# Mutating a minibinder against YcgZ

Our target was YcgZ, a putative two-component-system connector protein from Mixta.

Target sequence: MMQQQRWTPEAGCKPVQPYAMADSTIPTRQETLGQVVEDILRAGQSVNRKAICSRLLVKLDGAAGTEMETHYHGLLALVLGRE

Starting minibinder, 94 residues: QRRRKRLSRRIYRKFLRQFKRFVERIIENAGDGEAREHAEFYKSLLRQNSDFAVLAFKIFVRRVARYTKDEKIRKIVEEAARFFEDFMEFMRNQ

The predicted pose of the binder on its target:
Amino acid sequence: MMQQQRWTPEAGCKPVQPYAMADSTIPTRQETLGQVVEDILRAGQSVNRKAICSRLLVKLDGAAGTEMETHYHGLLALVLGRE
Amino acid sequence: QRRRKRLSRRIYRKFLRQFKRFVERIIENAGDGEAREHAEFYKSLLRQNSDFAVLAFKIFVRRVARYTKDEKIRKIVEEAARFFEDFMEFMRNQ
Repeated sequence: MMQQQRWTPEAGCKPVQPYAMADSTIPTRQETLGQVVEDILRAGQSVNRKAICSRLLVKLDGAAGTEMETHYHGLLALVLGRE
Repeated sequence: QRRRKRLSRRIYRKFLRQFKRFVERIIENAGDGEAREHAEFYKSLLRQNSDFAVLAFKIFVRRVARYTKDEKIRKIVEEAARFFEDFMEFMRNQ
């Protein structure tokens, strides 16, 4: 009967993902949306389309003139259902 | 977005009306192209979520200005930018 820690035997089981390194400065859509949802929850607010949209607008404004601008604008399109 | 003290519902509604007017003027005067597409995007945004209209306007003006080569559209964008600066100055003096 094995009663050891259940997480340890995963050593060396994950391959390296070189494609993630090619875009290390631009997160995935999932990473950004996950952070946005976490921020909403930490603020004690309800998670809904309006809350996500407003936080993306703030991020978009702060990203003016950077490659992140296209990233946030694309996420806004997703949230608004225009994709 | 922060509803500053003194930002009445009436002033906000007038701002929204002007925002929508600028968006429609671009749509009406732009042919097919990126300026039109961006104006359509903000029209949709305002229909679905107008709570951050002041911030959305700031972004709208900045982004549409990048995508226009048409003199008529550039003049509309310049008018919108001036309107926004006047609005922000009005809000500062409240």

Every structure and every verdict on binding here was computed, not measured.

## F41Y and R66Q

Grafting F41Y and R66Q onto the parent, our best design at any given point, greatly loosened its predicted grip. In the binder's second helix, F41 had rested against the target's H73, L76, A77, L80 and R82. In its third helix, R66 had formed a salt bridge with target E69. The variant had no reliable pose, so I couldn't divide the blame.

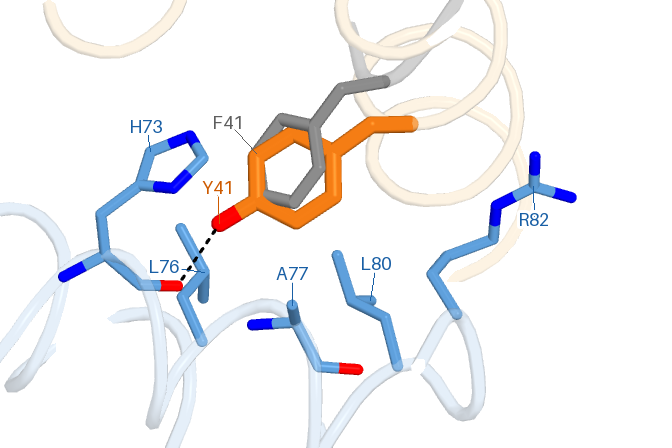
F41Y near target H73, L76, A77, L80 and R82, with the old side chain gray, the new one orange and target residues blue. Each close-up shows one of several predicted models, with close polar atoms joined by dashes; the text follows the consensus of the predictions, so the two can differ.

## R63Y

With R63Y in place, the target was predicted to be engaged far worse than by the parent. On the third helix, R63 had lain against target E69 and H73, forming a salt bridge with E69. Tyrosine kept both neighbors, reached target L60 and hydrogen-bonded to E69. Apparently that was no substitute for a positive charge.

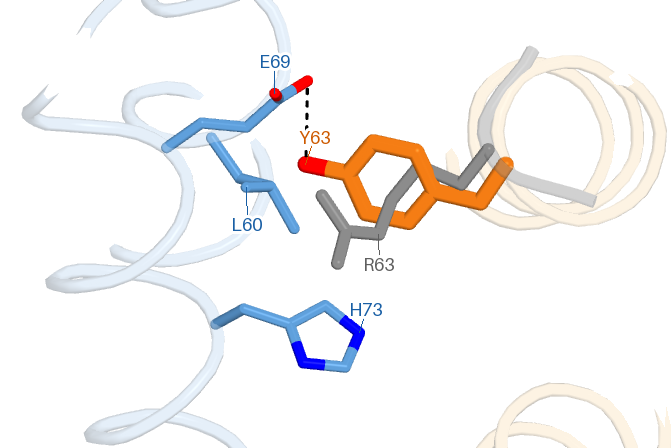
R63Y with target L60, E69 and H73.

## H38A, L45G and D51T

I'd call H38A, L45G and D51T together a heavy loser for predicted binding. In the second helix, H38 had grazed target H73 and L45 had met target L80, while D51, in the following loop, had paired with target K50. No dependable complex emerged. Losing a hydrophobic contact, losing a charge or putting flexible glycine in a helix could each have hurt.

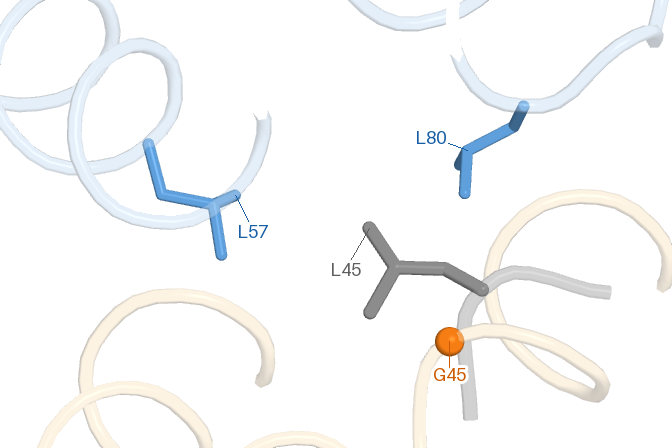
L45G with target L57 and L80.

## H38L, F41Y and Q48W

The variant carrying H38L, F41Y and Q48W was predicted to bind far less tightly than the parent. L38 only brushed target H73, as histidine had. Y41 kept target H73 and A77, hydrogen-bonding to the latter's backbone, but lost L76, L80 and R82. At the second helix's end, W48 gave up glutamine's hydrogen bond to the target's L80 backbone and scarcely reached that residue. New polar contacts from binder Y42 and R62 evidently didn't compensate.

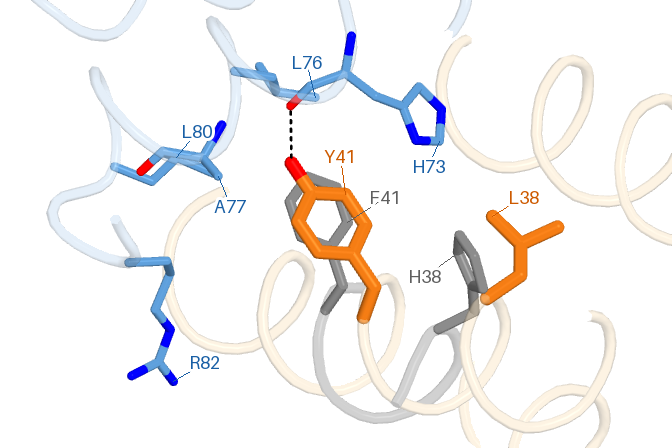
F41Y and H38L with target H73, L76, A77, L80 and R82.

## E40I and K58I

Introducing E40I and K58I sharply weakened the modelled grip, and the pose became uncertain. E40, on the second helix, had only skimmed target R82, whereas K58, on the third, had formed a salt bridge with target D61. I suspected the lost bridge, though the mutations weren't tested apart.

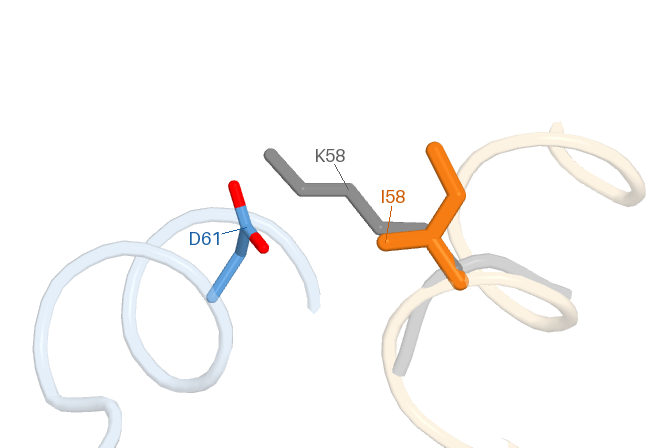
K58I with target D61.

## F41Y and K58M

With F41Y and K58M, predicted engagement was far poorer, again without a trustworthy pose. Methionine had roughly lysine's reach but no charge to offer target D61, and tyrosine brought a hydroxyl to the largely hydrophobic patch around target L76. Every variant containing F41Y fared badly, but it never appeared alone.

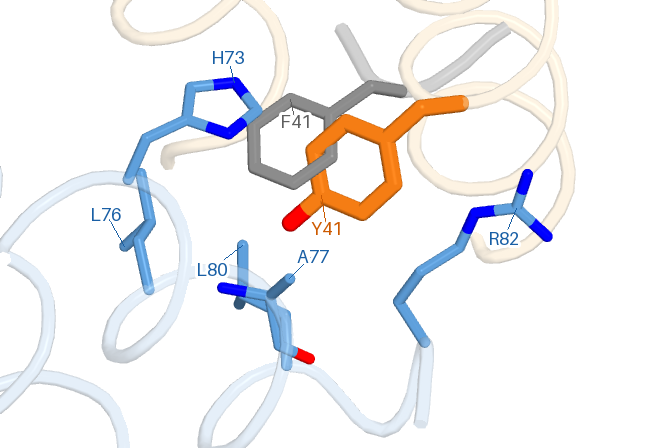
F41Y with target H73, L76, A77, L80 and R82.

## R63A

I'd call R63A a big loser for computed binding. Where arginine had reached target E69 and H73, alanine made no lasting contact. Set beside R63Y, this suggested that the site wanted both length and positive charge.

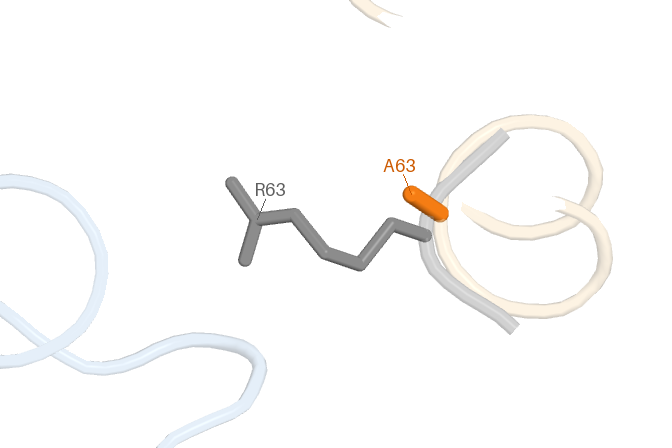
R63A, with the old binder laid onto the new pose and no target residue close enough to draw.

## F52V and R62K

The complex with F52V and R62K was predicted to be about as tight as the parent's. In the loop, V52 kept phenylalanine's contact with target S54 and added L57. On the third helix, K62 preserved the salt bridge to target D61 but lost A64. Binder H38 and R63 gained contacts with target H73, while D51 lay less snugly against target K50. Gains and losses may have cancelled, and the parent stayed.

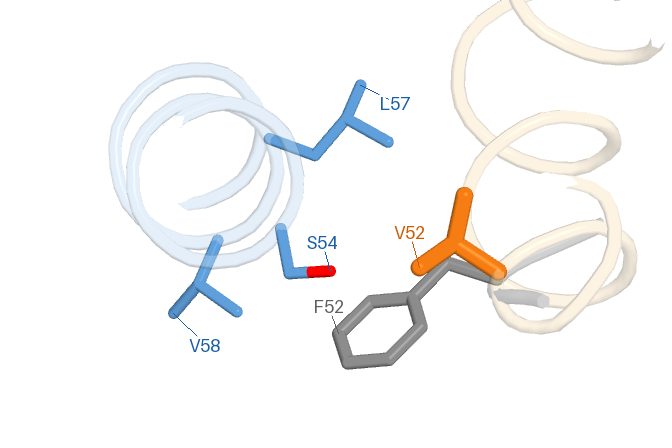
F52V with target S54, L57 and V58.

## L55W and R63N

Putting L55W and R63N into the parent cost it much of its predicted grip and left no credible pose. L55, on the third helix, had fitted against target L57, V58 and D61, where tryptophan may have been too bulky. But asparagine also removed the charge facing target E69, which might have been enough.

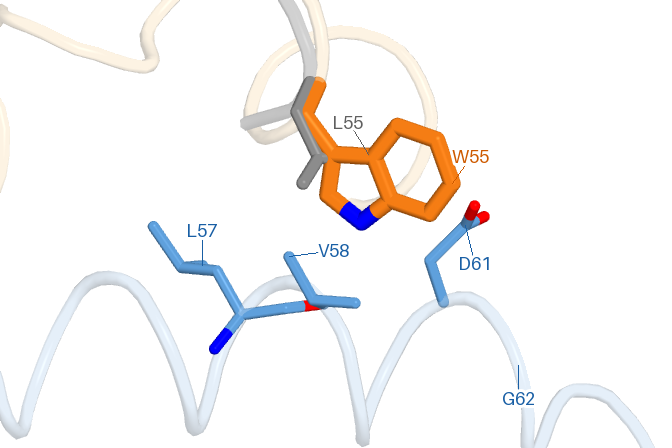
L55W with target L57, V58, D61 and G62, the variant laid onto the earlier design's pose.

## Q48E and N49F

With Q48E and N49F in place, the target was predicted to be engaged better. E48 traded the hydrogen bond to the target's L80 backbone for a salt bridge with target R49, while still touching L80. In the loop, N49 had contacted only target K50, hydrogen-bonding to its backbone; F49 spread across target R49, K50, C53 and L80. Binder F52 also picked up target C53. Either the charge pair or the larger nonpolar surface could have helped, and both went into the new parent.

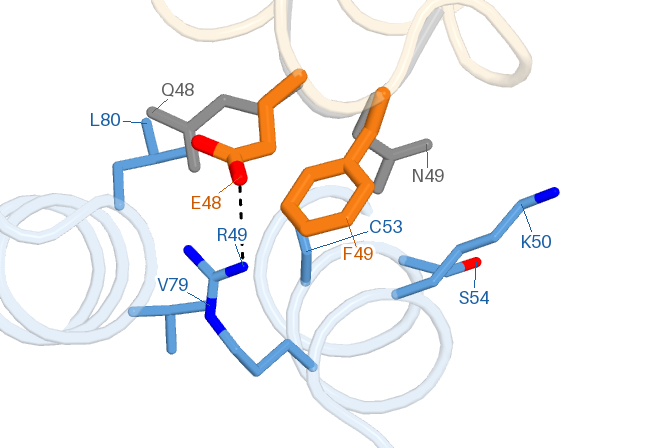
N49F and Q48E with target R49, K50, C53, S54, V79 and L80.

## H38I

I'd call H38I a winner for predicted binding, and it was carried forward. Histidine had made only glancing contact with target H73, and isoleucine had no consistent partner on the target at all. The contacts didn't explain this gain.

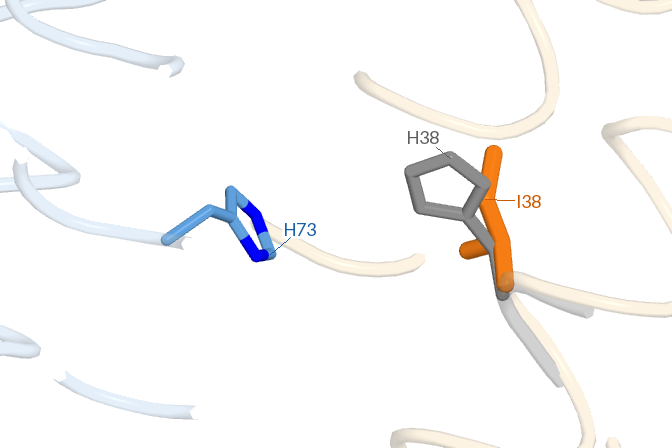
H38I with target H73.

## F52L

The F52L variant was expected to bind about as tightly as the parent, which we kept. Leucine covered the same target residues as phenylalanine: K50, C53, S54 and L57. Nearby, binder L55 and A56 gained contacts, while E48, L55 and K58 lost some. An aromatic ring seemed dispensable here.

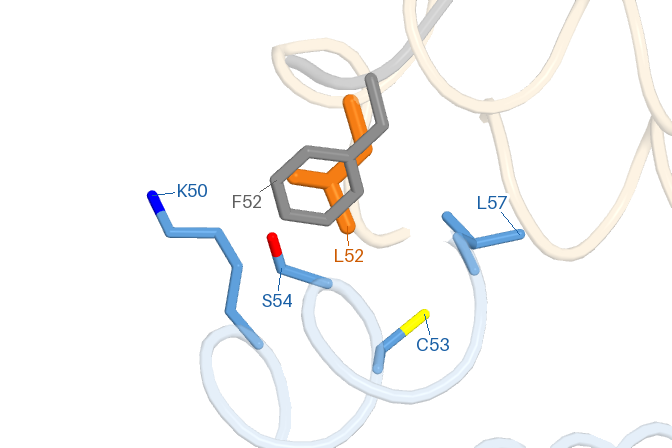
F52L with target K50, C53, S54 and L57.

## F41L, Y42I and E48D

Grafting on F41L, Y42I and E48D improved the predicted grip, giving us a new parent. L41 held target H73, L76 and A77 but let go of L80. Its neighbor Y42 had hardly reached target L60 and H73, and I42 made no regular contact. D48 kept the salt bridge to target R49 while losing L80.

Meanwhile binder E37, on the same helix, gained a hydrogen bond to target H73 and a salt bridge to R82. Perhaps smaller side chains let the helix settle differently, but no single mutation could claim the credit.

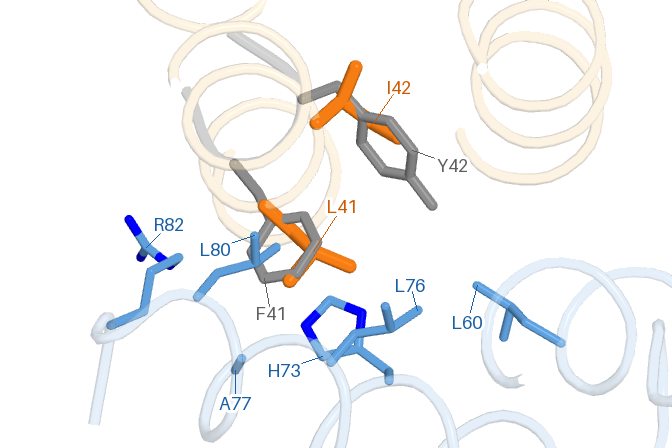
F41L and Y42I with target L60, H73, L76, A77, L80 and R82.

## I59A

With I59A, modelled engagement fell far below the parent's. On the third helix, isoleucine had nestled against target L57, L60 and D61; alanine only grazed L57 and D61. Binder E37 also lost target H73 and R82, although a few contacts appeared elsewhere. I inferred that I59 filled a hydrophobic space that helped seat the whole binder.

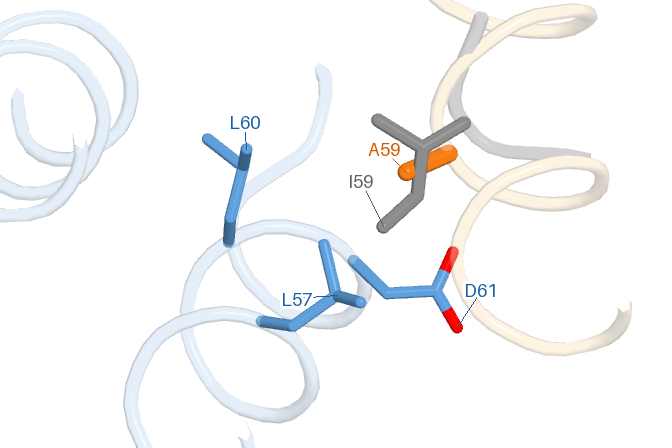
I59A with target L57, L60 and D61.

## F52V

I'd call F52V, on its own, a loser for predicted binding. Phenylalanine had spanned target K50, S54 and L57, and valine retained only L57. Valine had been tolerated earlier, but alongside R62K and in a parent where F52 touched less. Side-chain reach may have mattered more in this remodelled loop.

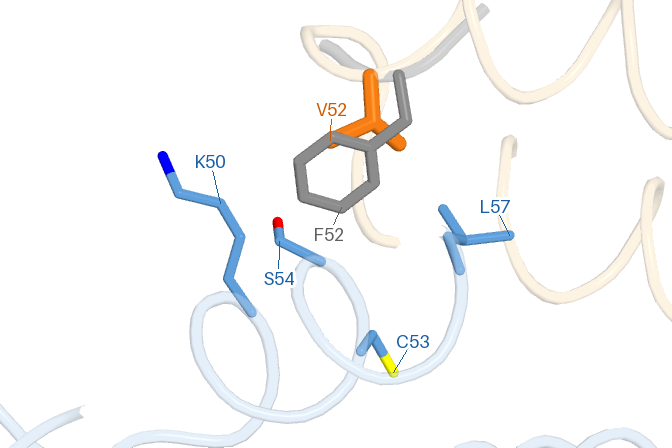
F52V with target K50, C53, S54 and L57.

## I38T, F49Y and R63Q

The complex with I38T, F49Y and R63Q was predicted to be far weaker than the parent's. T38 gained a hydrogen bond to target H73, while binder E37 lost its own. Y49 kept phenylalanine's neighbors. Q63 lost arginine's salt bridge to target E69 and hydrogen bond to H73, leaving only faint contacts. Given the single mutations at 63, glutamine was my chief suspect.

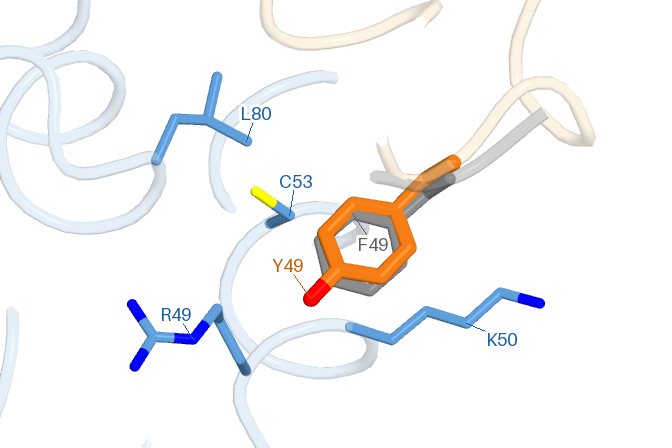
F49Y with target R49, K50, C53 and L80.

## E37D, L45F and R47H

Adding E37D, L45F and R47H to the parent greatly loosened its computed hold. The shorter D37 lost the bonds to target H73 and R82. F45 kept target L57 but exchanged L80 for C53. H47 relieved a like-charge encounter with target R49, yet lost arginine's hydrogen bond to the target's L80 backbone. Any of these second-helix changes could have contributed.

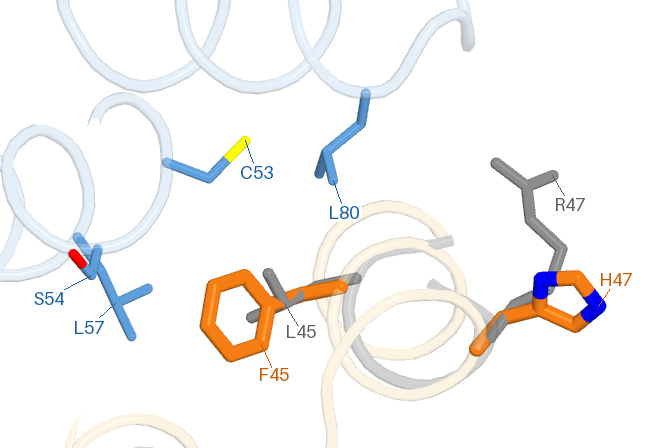
L45F and R47H with target C53, S54, L57 and L80.

## I38Q, E40M and K58L

With I38Q, E40M and K58L, the target was predicted to be engaged much worse. Q38 hydrogen-bonded to target H73, but binder E37 lost both H73 and R82. M40 still touched target R82, without glutamate's salt bridge, and L58 no longer held target D61. The lost charge pairing seemed a plausible cause.

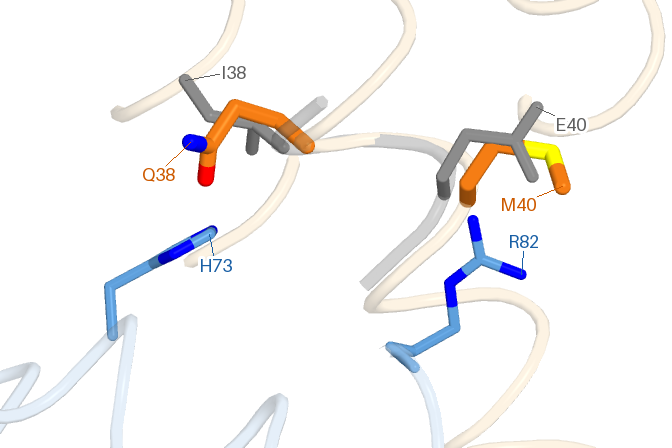
E40M and I38Q with target H73 and R82.

## E37K, L45A and L55F

I'd call E37K, L45A and L55F a severe loser for predicted binding, with no convincing pose. The mutations reversed the charge facing target R82, shrank the side chain meeting target L57 and L80, and enlarged the one beside target V58. I couldn't separate their effects.

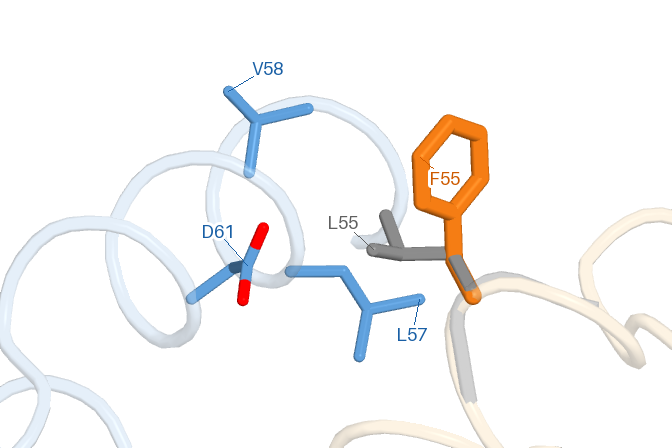
L55F with target L57, V58 and D61, the variant laid onto the earlier design's pose.

## What the target wanted

The best design carried H38I, F41L, Y42I, Q48D and N49F. It was predicted to bind far better than the start, with a confidently modelled interface.

Final sequence: QRRRKRLSRRIYRKFLRQFKRFVERIIENAGDGEAREIAELIKSLLRDFSDFAVLAFKIFVRRVARYTKDEKIRKIVEEAARFFEDFMEFMRNQ

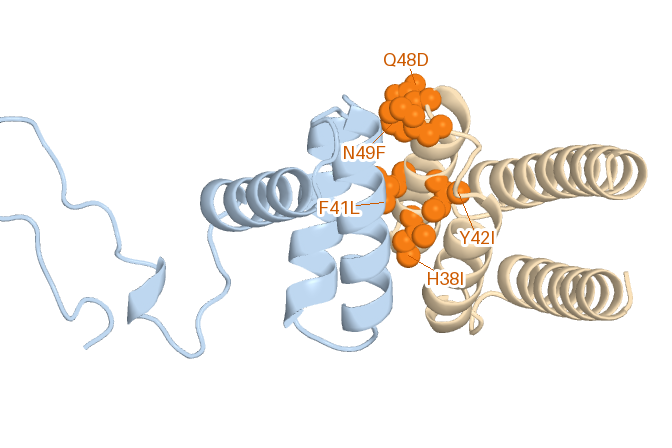
The final complex, with the target pale blue, the binder pale orange and side chains that differ from the start as orange spheres.

The predictions favored a hydrophobic center. Binder L41 and L45 covered the target surface formed by L57, H73, L76, A77 and L80, and binder L55 and I59 lay around target L57. In the binder's loop, F49 reached target C53 and L80, with phenylalanine or leucine beside it at 52. Isoleucine was favored over histidine at binder position 38, for reasons that remained unclear.

Around that center, they favored complementary charges: binder E37 and E40 for target R82, an acid at binder 48 for target R49, and binder D51 for target K50. On the third helix, K58 and a basic residue at 62 faced target D61, while R63 and R66 faced target E69.

The clearest things to avoid, each tested alone, were replacing binder R63 with alanine or tyrosine, trimming I59 to alanine and, less severely, shortening F52 to valine in the later loop. On evidence from combined mutations only, the predictions also disfavored tyrosine at 41, an uncharged residue at 58, aromatics at 55, and much smaller or larger side chains at 45.